# An antibody Fv against KLLA0E24663p

The binder covers a surface of the Kluyveromyces protein KLLA0E24663p where a helix lies beside β-strands. Aliphatic side chains line the seam between them, the helix presents a phenylalanine and several polar groups, and an adjoining loop carries a lysine. Nothing here has been assayed: all structures and effects on binding are model predictions.

Target sequence: MGNTKDLNQLRRKLPTVKTFSHDKIKTTIYVKSSSPYISVVKRTNRFLSNLHRRKSEYITLLGMGKAVFKTLSVAAHFNTMGDYKVDILTKTLDVLDEVFADDGKDEDGNEVSTEDRETELTKRTLSGVEVRISPV

Starting binder: VH: QVQLVQSGAEVKKPGASVKVSCKASGYTLTSHWLSWVRQAPGQGLEWMGVILTGNLRLYAQKLQGRVTMTTDTSTSTAYMELRSLRSDDTAVYYCARYDDYRLDVWGQGTTVTVSS VL: DIQMTQSPSSLSASVGDRVTITCRASEDIDKELSWYQQKPGKAPKLLIYAASTLQTGVPSRFSGSGSGTDFTLTISSLQPEDFATYYCQQDVSLPTFGQGTKLEIK

The two are predicted to dock like this:
């Protein structure tokens, strides 16, 4: 990999751990670092209220990287209520970053539009937490 | 004033266990997250785990299965137990309180020496 | 895992000097960085949090700056009590600490 490429300029993050089952989609919350705490709590309540319609016995919060402390704070909130069983464990996930593989300039030095930029996938490992919440 | 006071130094043989205490005063122990951090001789700081509000526990992955962190609210004391000790567990062990995601108050440290 | 790399690992300076210590994170941590001071045989003491906010009781000669991946701790005029080891720590995720920077009297 040459040093002339803009390999650290992120276009988008692509999660590699994604399950397709309908019930898994409806019982798993991927906590974003940008999401407000109260929004995560409200969404968690909504998933819990609908849990009886699903095959899963618990909902899952995934908090990776920057989202870890927010995810733990939500877990503590539900555990303190006493109506829920909360389990937490450390999680490691591989993620794929789509990064620009060019310098963003054409041969004349002009800016190249984003859709014309070269990209490549790079793999990195994220540490985080998985929280499982179920009614007692 | 907020204060964390830890138990005294310990000398252990490989394979043994150690349980370090951390007594809180000046605040309610369970109102804040409490972390344990260790420091091997001449080395930097290593996070070991945290006890959250609601008594949830999260441990550093390399210590999973060897560490247990507990609290006794009646004595305002937190405990960290490390089992199956190895020589590379020799370190000073600190308890430290979270306030707004920062470790603002630390115990004085407990030296644990593991030697044959 | 977010690696924190400090530079330099040690330095010598005189009372009155201005000292700068740097810390680089392996990924963007926004402003979620703390600085600690540790003297021999003592627990770390929180100096700065959120990259630039002084903890209560910390002298104003200490300052912090940076965001993203590059951060600095500056001591504007060293005092005898400032000779210690300094650690950075990201607190955006599961905590990791820099390896430390030992500041010694010249």
């Amino acid at each position: 990999m040459g040093n002339t490429k803009d390999l650290n300029q992120l276009r988008r993050k692509l999660p590699t751990v994604k399950t397709f089952s309908h019930d898994k989609i409806k019982t798993t919350i991927y906590v974003k670092s940008s999401s407000p705490y109260i929004s995560v709590v409200k969404r968690t309540n909504r998933f819990l209220s609908n849990l009886h319609r699903r095959k899963s016995e618990y909902i899952t919060l995934l908090g990776m990287g920057k989202a870890v402390f927010k995810t733990l704070s939500v877990a503590a909130h539900f555990n303190t209520m006493g109506d829920y069983k909360v389990d937490i464990l450390t999680k490691t996930l591989d993620v794929l970053d789509e990064v620009f593989a060019d310098d963003g300039k054409d041969e004349d030095g002009n800016e190249v539009s984003t859709e014309d930029r070269e990209t490549e996938l790079t793999k990195r490992t994220l540490s985080g937490v998985e929280v499982r919440i179920s009614p007692v | 004033q907020v204060q964390l006071v830890q138990s005294g130094a310990e000398v252990k043989k490989p394979g043994a266990s150690v349980k370090v205490s951390c007594k809180a005063s000046g605040y309610t122990l369970t109102s804040h997250w409490l972390s344990w951090v260790r420091q091997a001789p001449g080395q930097g700081l290593e996070w070991m785990g945290v006890i959250l509000t609601g008594n949830l526990r999260l441990y550093a992955q390399k210590l999973q299965g060897r560490v247990t962190m507990t609290t006794d609210t009646s004595t305002s004391t937190a405990y960290m137990e490390l089992r199956s000790l190895r020589s590379d567990d020799t370190a000073v062990y600190y308890c430290a309180r979270y306030d707004d995601y920062r470790l603002d108050v630390w115990g004085q440290g407990t030296t644990v020496t593991v030697s044959s | 895992d977010i690696q924190m790399t400090q530079s330099p690992s040690s330095l010598s300076a005189s009372v009155g000097d201005r000292v700068t210590i740097t810390c680089r994170a392996s990924e963007d941590i926004d402003k979620e960085l703390s600085w600690y001071q540790q003297k021999p045989g003592k627990a770390p003491k929180l100096l700065i949090y959120a990259a630039s906010t002084l903890q209560t009781g910390v002298p104003s000669r200490f300052s912090g700056s940076g965001s993203g991946t590059d951060f600095t701790l500056t001591i504007s005029s060293l005092q005898p009590e400032d000779f210690a080891t300094y650690y950075c720590q990201q607190d955006v995720s599961l905590p990791t600490f820099g390896q430390g920077t030992k500041l010694e009297i010249k």

Binder residues carry H: for the heavy chain or L: for the light chain, and target residues have no prefix. Numbering is sequential along each chain. Each mutant is made from, and compared with, the parent sequence, meaning the best design so far.

## CDR-H2 and the seam between helix and strand

H:L52P replaces a CDR-H2 leucine that rests against L72 on the target helix. In the prediction, it pushes binding sharply downward. The mutant has no reliable pose from which to read contacts. Proline restricts the backbone and lacks an amide hydrogen, so it may distort the loop as well as remove packing.

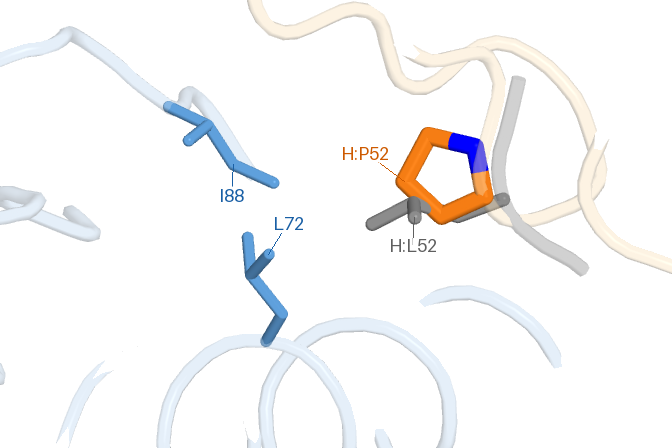
H:L52P beside target L72 and I88, with the old side chain gray, the new one orange and target residues blue. Dashes in these pictures mark polar contacts in a single prediction; the text counts only contacts that most of the models share.

H:L56N changes a leucine that spans the seam, touching A75 and N79 on the helix and V86 and I88 on the strand. Predicted affinity is far lower than for the parent sequence. Again the binder cannot be placed with confidence. Asparagine is close to leucine in size, but its amide is probably costly to bury in this largely nonpolar site.

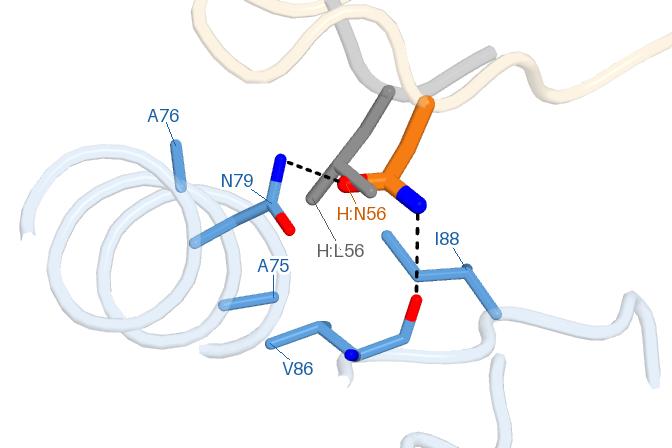
H:L56N with target A75, A76, N79, V86 and I88.

H:L58V/L:D91S alters a leucine lying across L72, I88, L89, T90 and V129, and a CDR-L3 aspartate that grazes F69. Compared with the parent sequence, the pair produces tighter predicted binding, and both mutations are kept. H:V58 reaches only L72 and I88, while L:S91 still grazes F69. These contacts do not explain the gain, and neither mutation can take the credit alone.

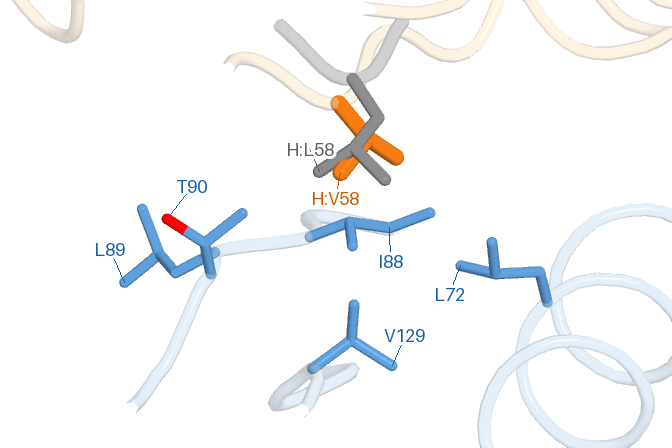
H:L58V with target L72, I88, L89, T90 and V129.

## The heavy chain near F69 and I88

H:Y101R replaces a CDR-H3 tyrosine that leans on F69 and hydrogen-bonds to S73. The mutant is predicted to be the stronger binder and becomes the parent sequence. Arginine keeps the F69 contact without the hydrogen bond. A long, cationic side chain may suit the electron-rich face of the aromatic ring.

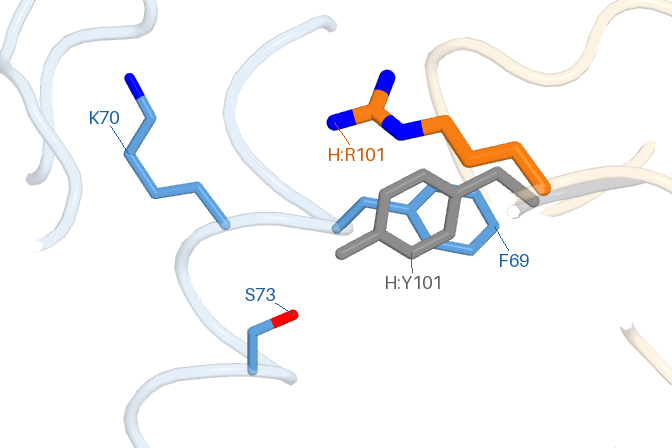
H:Y101R with target F69, K70 and S73.

H:R57K exchanges a CDR-H2 arginine that only brushes I88. The modelled interface becomes neither stronger nor weaker, so the arginine stays. Lysine brushes I88 in the same way and preserves the charge, which probably leaves little for the target to distinguish.

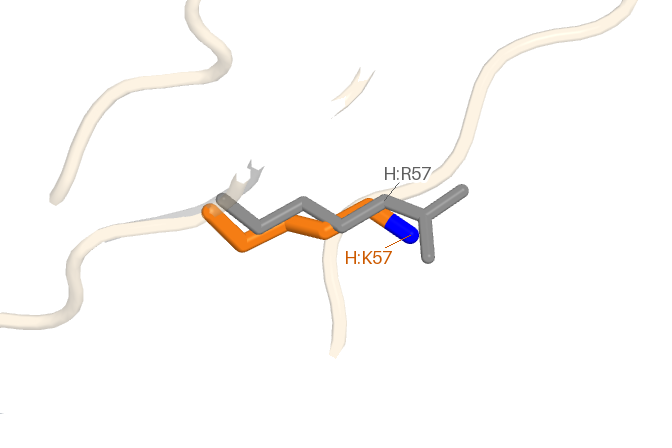
Close-up of H:R57K.

H:R101K makes the same exchange at the arginine lying against F69. The computed effect on binding is neutral, and the parent sequence stands. Lysine also contacts F69, consistent with the idea that either cation serves here. Elsewhere, the salt bridge from L:D28 to K66 disappears at no evident cost.

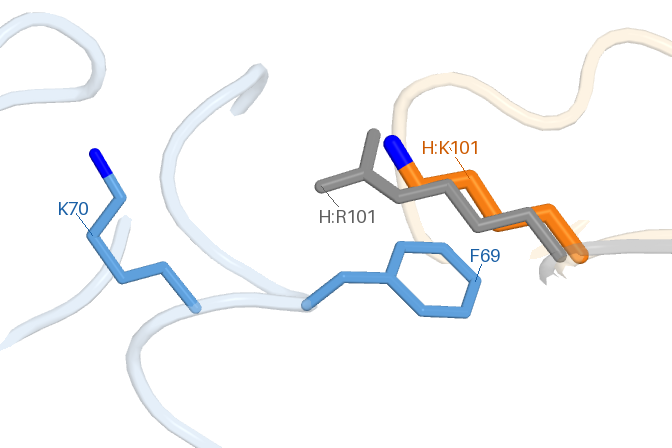
H:R101K with target F69 and K70.

## The K66 loop and the strand edge

L:D28Y/L:S91L changes a CDR-L1 aspartate that holds K66 through packing, a backbone hydrogen bond and a salt bridge, along with the serine at the fringe of F69. The pair pushes predicted binding downward and is dropped. L:Y28 retains only the packing against K66, and L:L91 hardly reaches F69. Losing the polar interactions is a plausible cause, although the leucine may contribute.

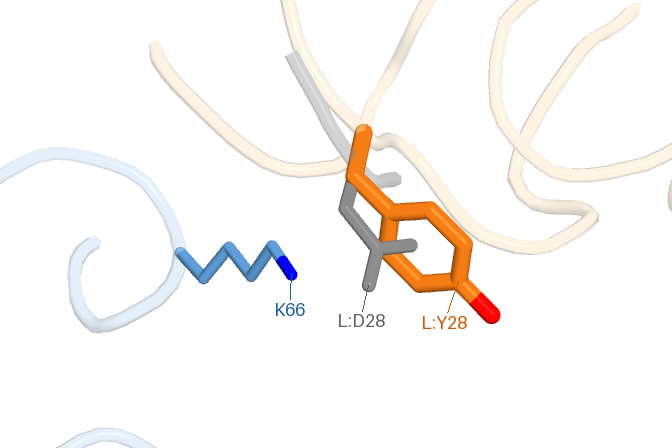
L:D28Y with target K66.

H:R57A shortens the arginine that brushes I88. Predicted affinity is higher than for the parent sequence, and the alanine is carried forward. It too scarcely meets I88, but other contacts change: H:W33 gains packing with S73, H:T53 hydrogen-bonds to N79 and L:L94 reaches V129, while H:G54 loses its backbone hydrogen bond to N79. Since lysine behaves like arginine, removing a long, charged side chain may let the loop settle differently.

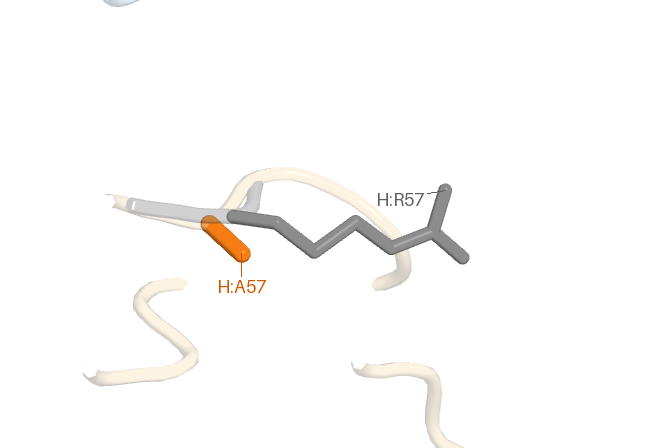
Close-up of H:R57A.

H:L56K/L:S93G replaces the leucine seated among A75, N79, V86 and I88, and a CDR-L3 serine resting on G65. The combination produces far looser predicted binding and is discarded. The pose shifts, leaving H:K56 just grazing I88 and T90, and L:G93 grazing S73. H:T53 loses its bond to N79, and L:L94 leaves V68 and V129. The nonpolar seam probably resists a charge, though the glycine's share is unknown.

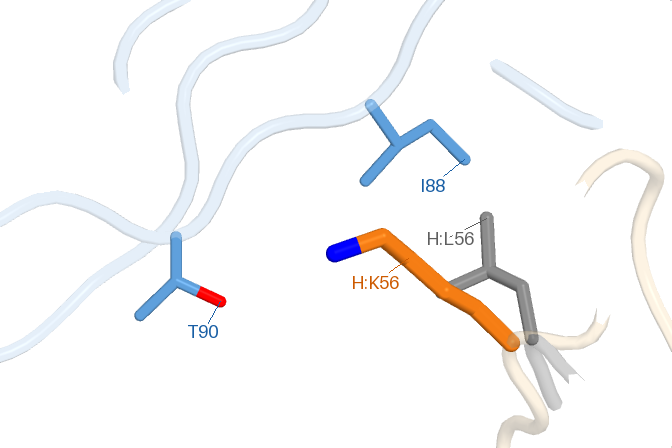
H:L56K with target I88 and T90, the old binder laid onto the new pose.

H:V58L restores the original leucine where valine touches L72 and I88. The mutant is predicted to bind about as well as the parent sequence, which keeps its valine. Leucine regains L89, T90 and V129, but the bond from H:T53 to N79 and the contact of L:L94 with V129 are lost. These changes may offset one another, so a wider reach need not help.

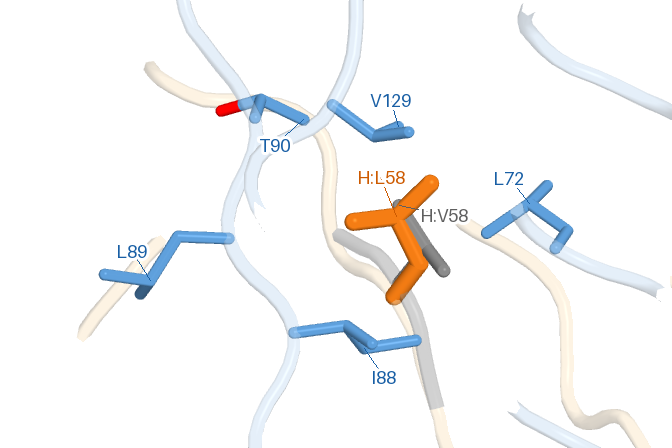
H:V58L with target L72, I88, L89, T90 and V129.

## The binder loops around the helix

L:S91E puts an acid in place of the serine that grazes F69. The modelled interface becomes neither stronger nor weaker, and serine is retained. Glutamate makes equally little contact, while L:L94 loses V129. This tolerance argues against crediting the earlier H:L58V/L:D91S gain simply to removal of a negative charge.

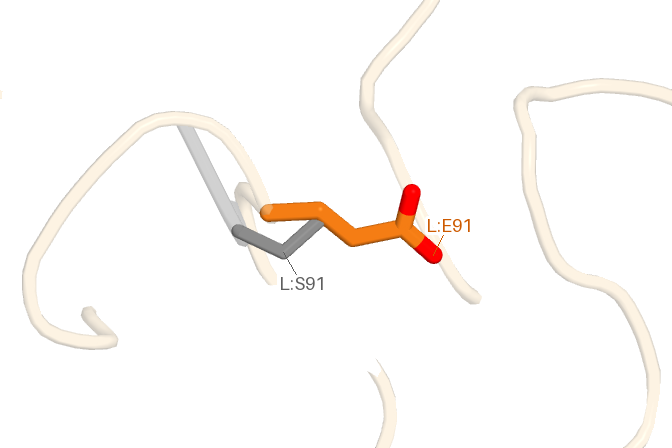
Close-up of L:S91E.

H:H32Y/H:V58L/H:Y98L/L:V92Y spans several loops. In the parent sequence H:H32 has no persistent contact, H:V58 touches L72 and I88, H:Y98 lies against F69, and L:V92 against K66. The computed effect on binding is neutral, and none is kept. H:Y32 remains unengaged, H:L58 adds L89, T90 and V129, and L:Y92 adds G65. However, H:L98 hardly reaches F69, and L:L94 loses V68 and V129. Gains and losses may cancel.

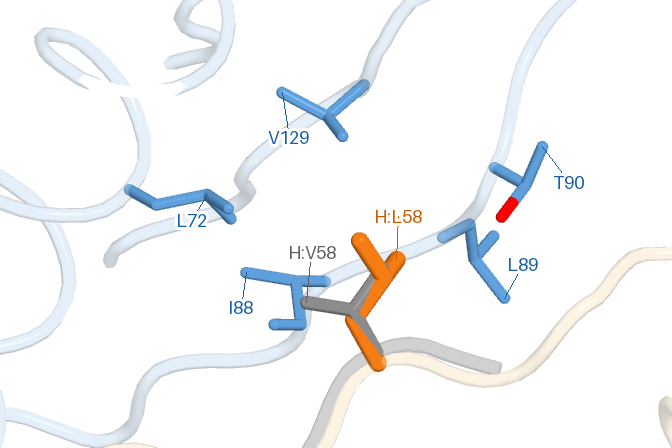
H:V58L with target L72, I88, L89, T90 and V129.

H:L52V/H:A57P/H:Y59M/L:D28E changes the leucine on L72, the alanine near I88, a tyrosine with a backbone hydrogen bond to T90, and the aspartate that now only grazes K66. Together they push predicted binding sharply downward, and the parent sequence stands. H:V52 still touches L72, but the other new residues hold no lasting contact. The links from H:T53 to N79, H:Q61 to T90 and L:D1 to S127 also go. Proline may disturb the CDR-H2 backbone beside the strand, but its effect is not isolated.

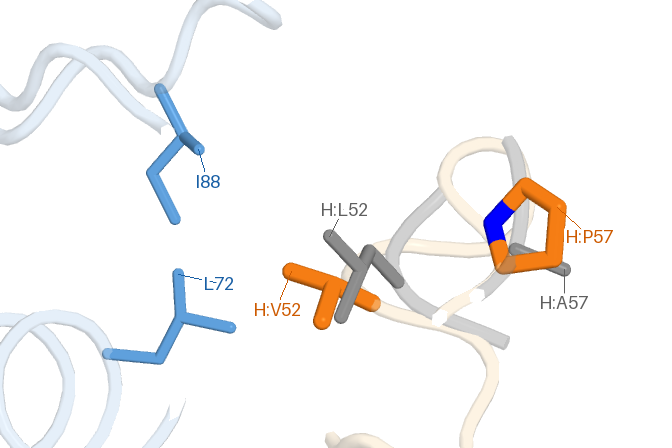
H:L52V and H:A57P with target L72 and I88, the old binder laid onto the new pose.

H:G54S/H:Y98F/H:D99K/L:V92D alters a glycine and an aspartate with no stable target contact, the tyrosine on F69 and the valine on K66. Predicted affinity is higher, and this mutant becomes the parent sequence. L:D92 keeps the packing against K66 and adds a salt bridge, H:F98 stays on F69, and H:S54 and H:K99 remain unengaged. H:T53 gains packing with A76 and N79, and H:Q64 with L89, while L:L94 loses V129. Charge pairing is an attractive explanation, but any of these mutations could contribute.

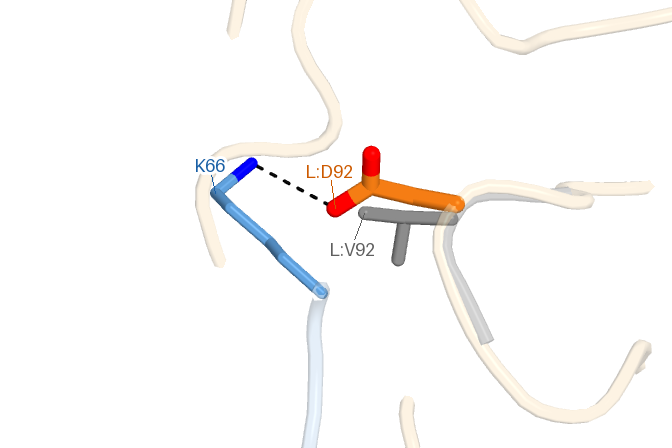
L:V92D with target K66.

H:F98R replaces the phenylalanine lying against F69. It produces equivalent predicted binding, so phenylalanine stays. Arginine maintains the contact, perhaps because its flat guanidinium group can stand in for a ring.

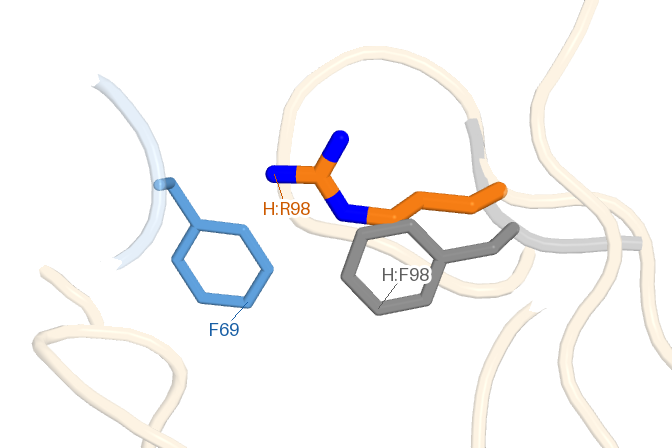
H:F98R with target F69.

H:L56N, now in the current parent sequence, changes the leucine that touches A75, N79, V86 and I88. The mutant is predicted to be by far the weaker binder and is not kept. It adopts a different pose, with asparagine hydrogen-bonded to the backbone of I88. That bond apparently cannot repay the lost nonpolar packing.

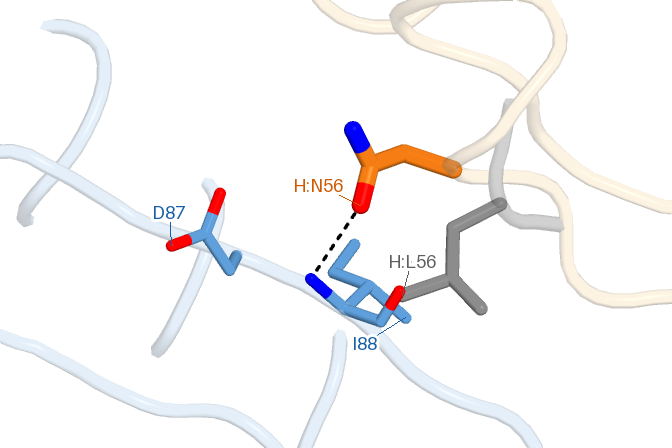
H:L56N with target D87 and I88, the old binder laid onto the new pose.

## The interface as a whole

The best design carries H:G54S/H:R57A/H:L58V/H:Y98F/H:D99K/H:Y101R/L:D91S/L:V92D. It is predicted to bind far better than the starting binder, and its interface is modelled with confidence.

Final binder: VH: QVQLVQSGAEVKKPGASVKVSCKASGYTLTSHWLSWVRQAPGQGLEWMGVILTSNLAVYAQKLQGRVTMTTDTSTSTAYMELRSLRSDDTAVYYCARFKDRRLDVWGQGTTVTVSS VL: DIQMTQSPSSLSASVGDRVTITCRASEDIDKELSWYQQKPGKAPKLLIYAASTLQTGVPSRFSGSGSGTDFTLTISSLQPEDFATYYCQQSDSLPTFGQGTKLEIK

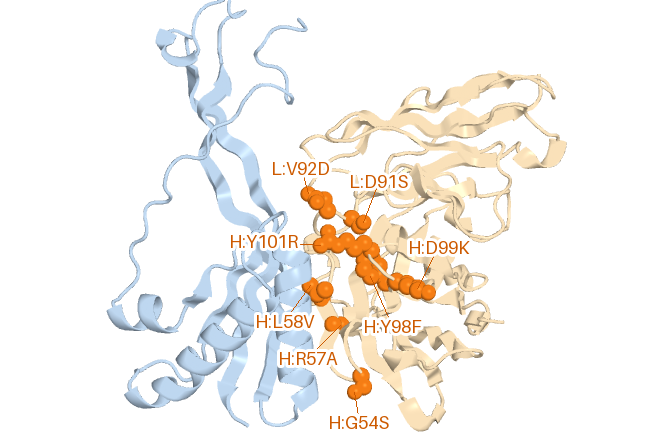
The final complex, with the target pale blue, the binder pale orange and side chains that differ from the start as orange spheres.

The predictions favor nonpolar CDR-H2 side chains along the seam. The clearest case is leucine at H:56, supported by leucine at H:52 against L72 and either valine or leucine at H:58. Between them, H:57 does best as a small alanine. Around F69 sit H:W33, L:P95, an aromatic residue or arginine at H:98, and arginine or lysine at H:101.

At the polar rim, the favored design meets K66 with L:D28, L:D30 and L:D92, and pairs L:E27 with R124. H:T53 and H:N55 hydrogen-bond to N79, and the backbone of H:Y59 to T90. None of these rim residues is mutated alone, so their individual worth is less certain.

The predictions argue against a polar residue at H:56 and proline at H:52. On the weaker evidence of combined mutations, they also discourage a charge at H:56, proline at H:57 and tyrosine in place of L:D28.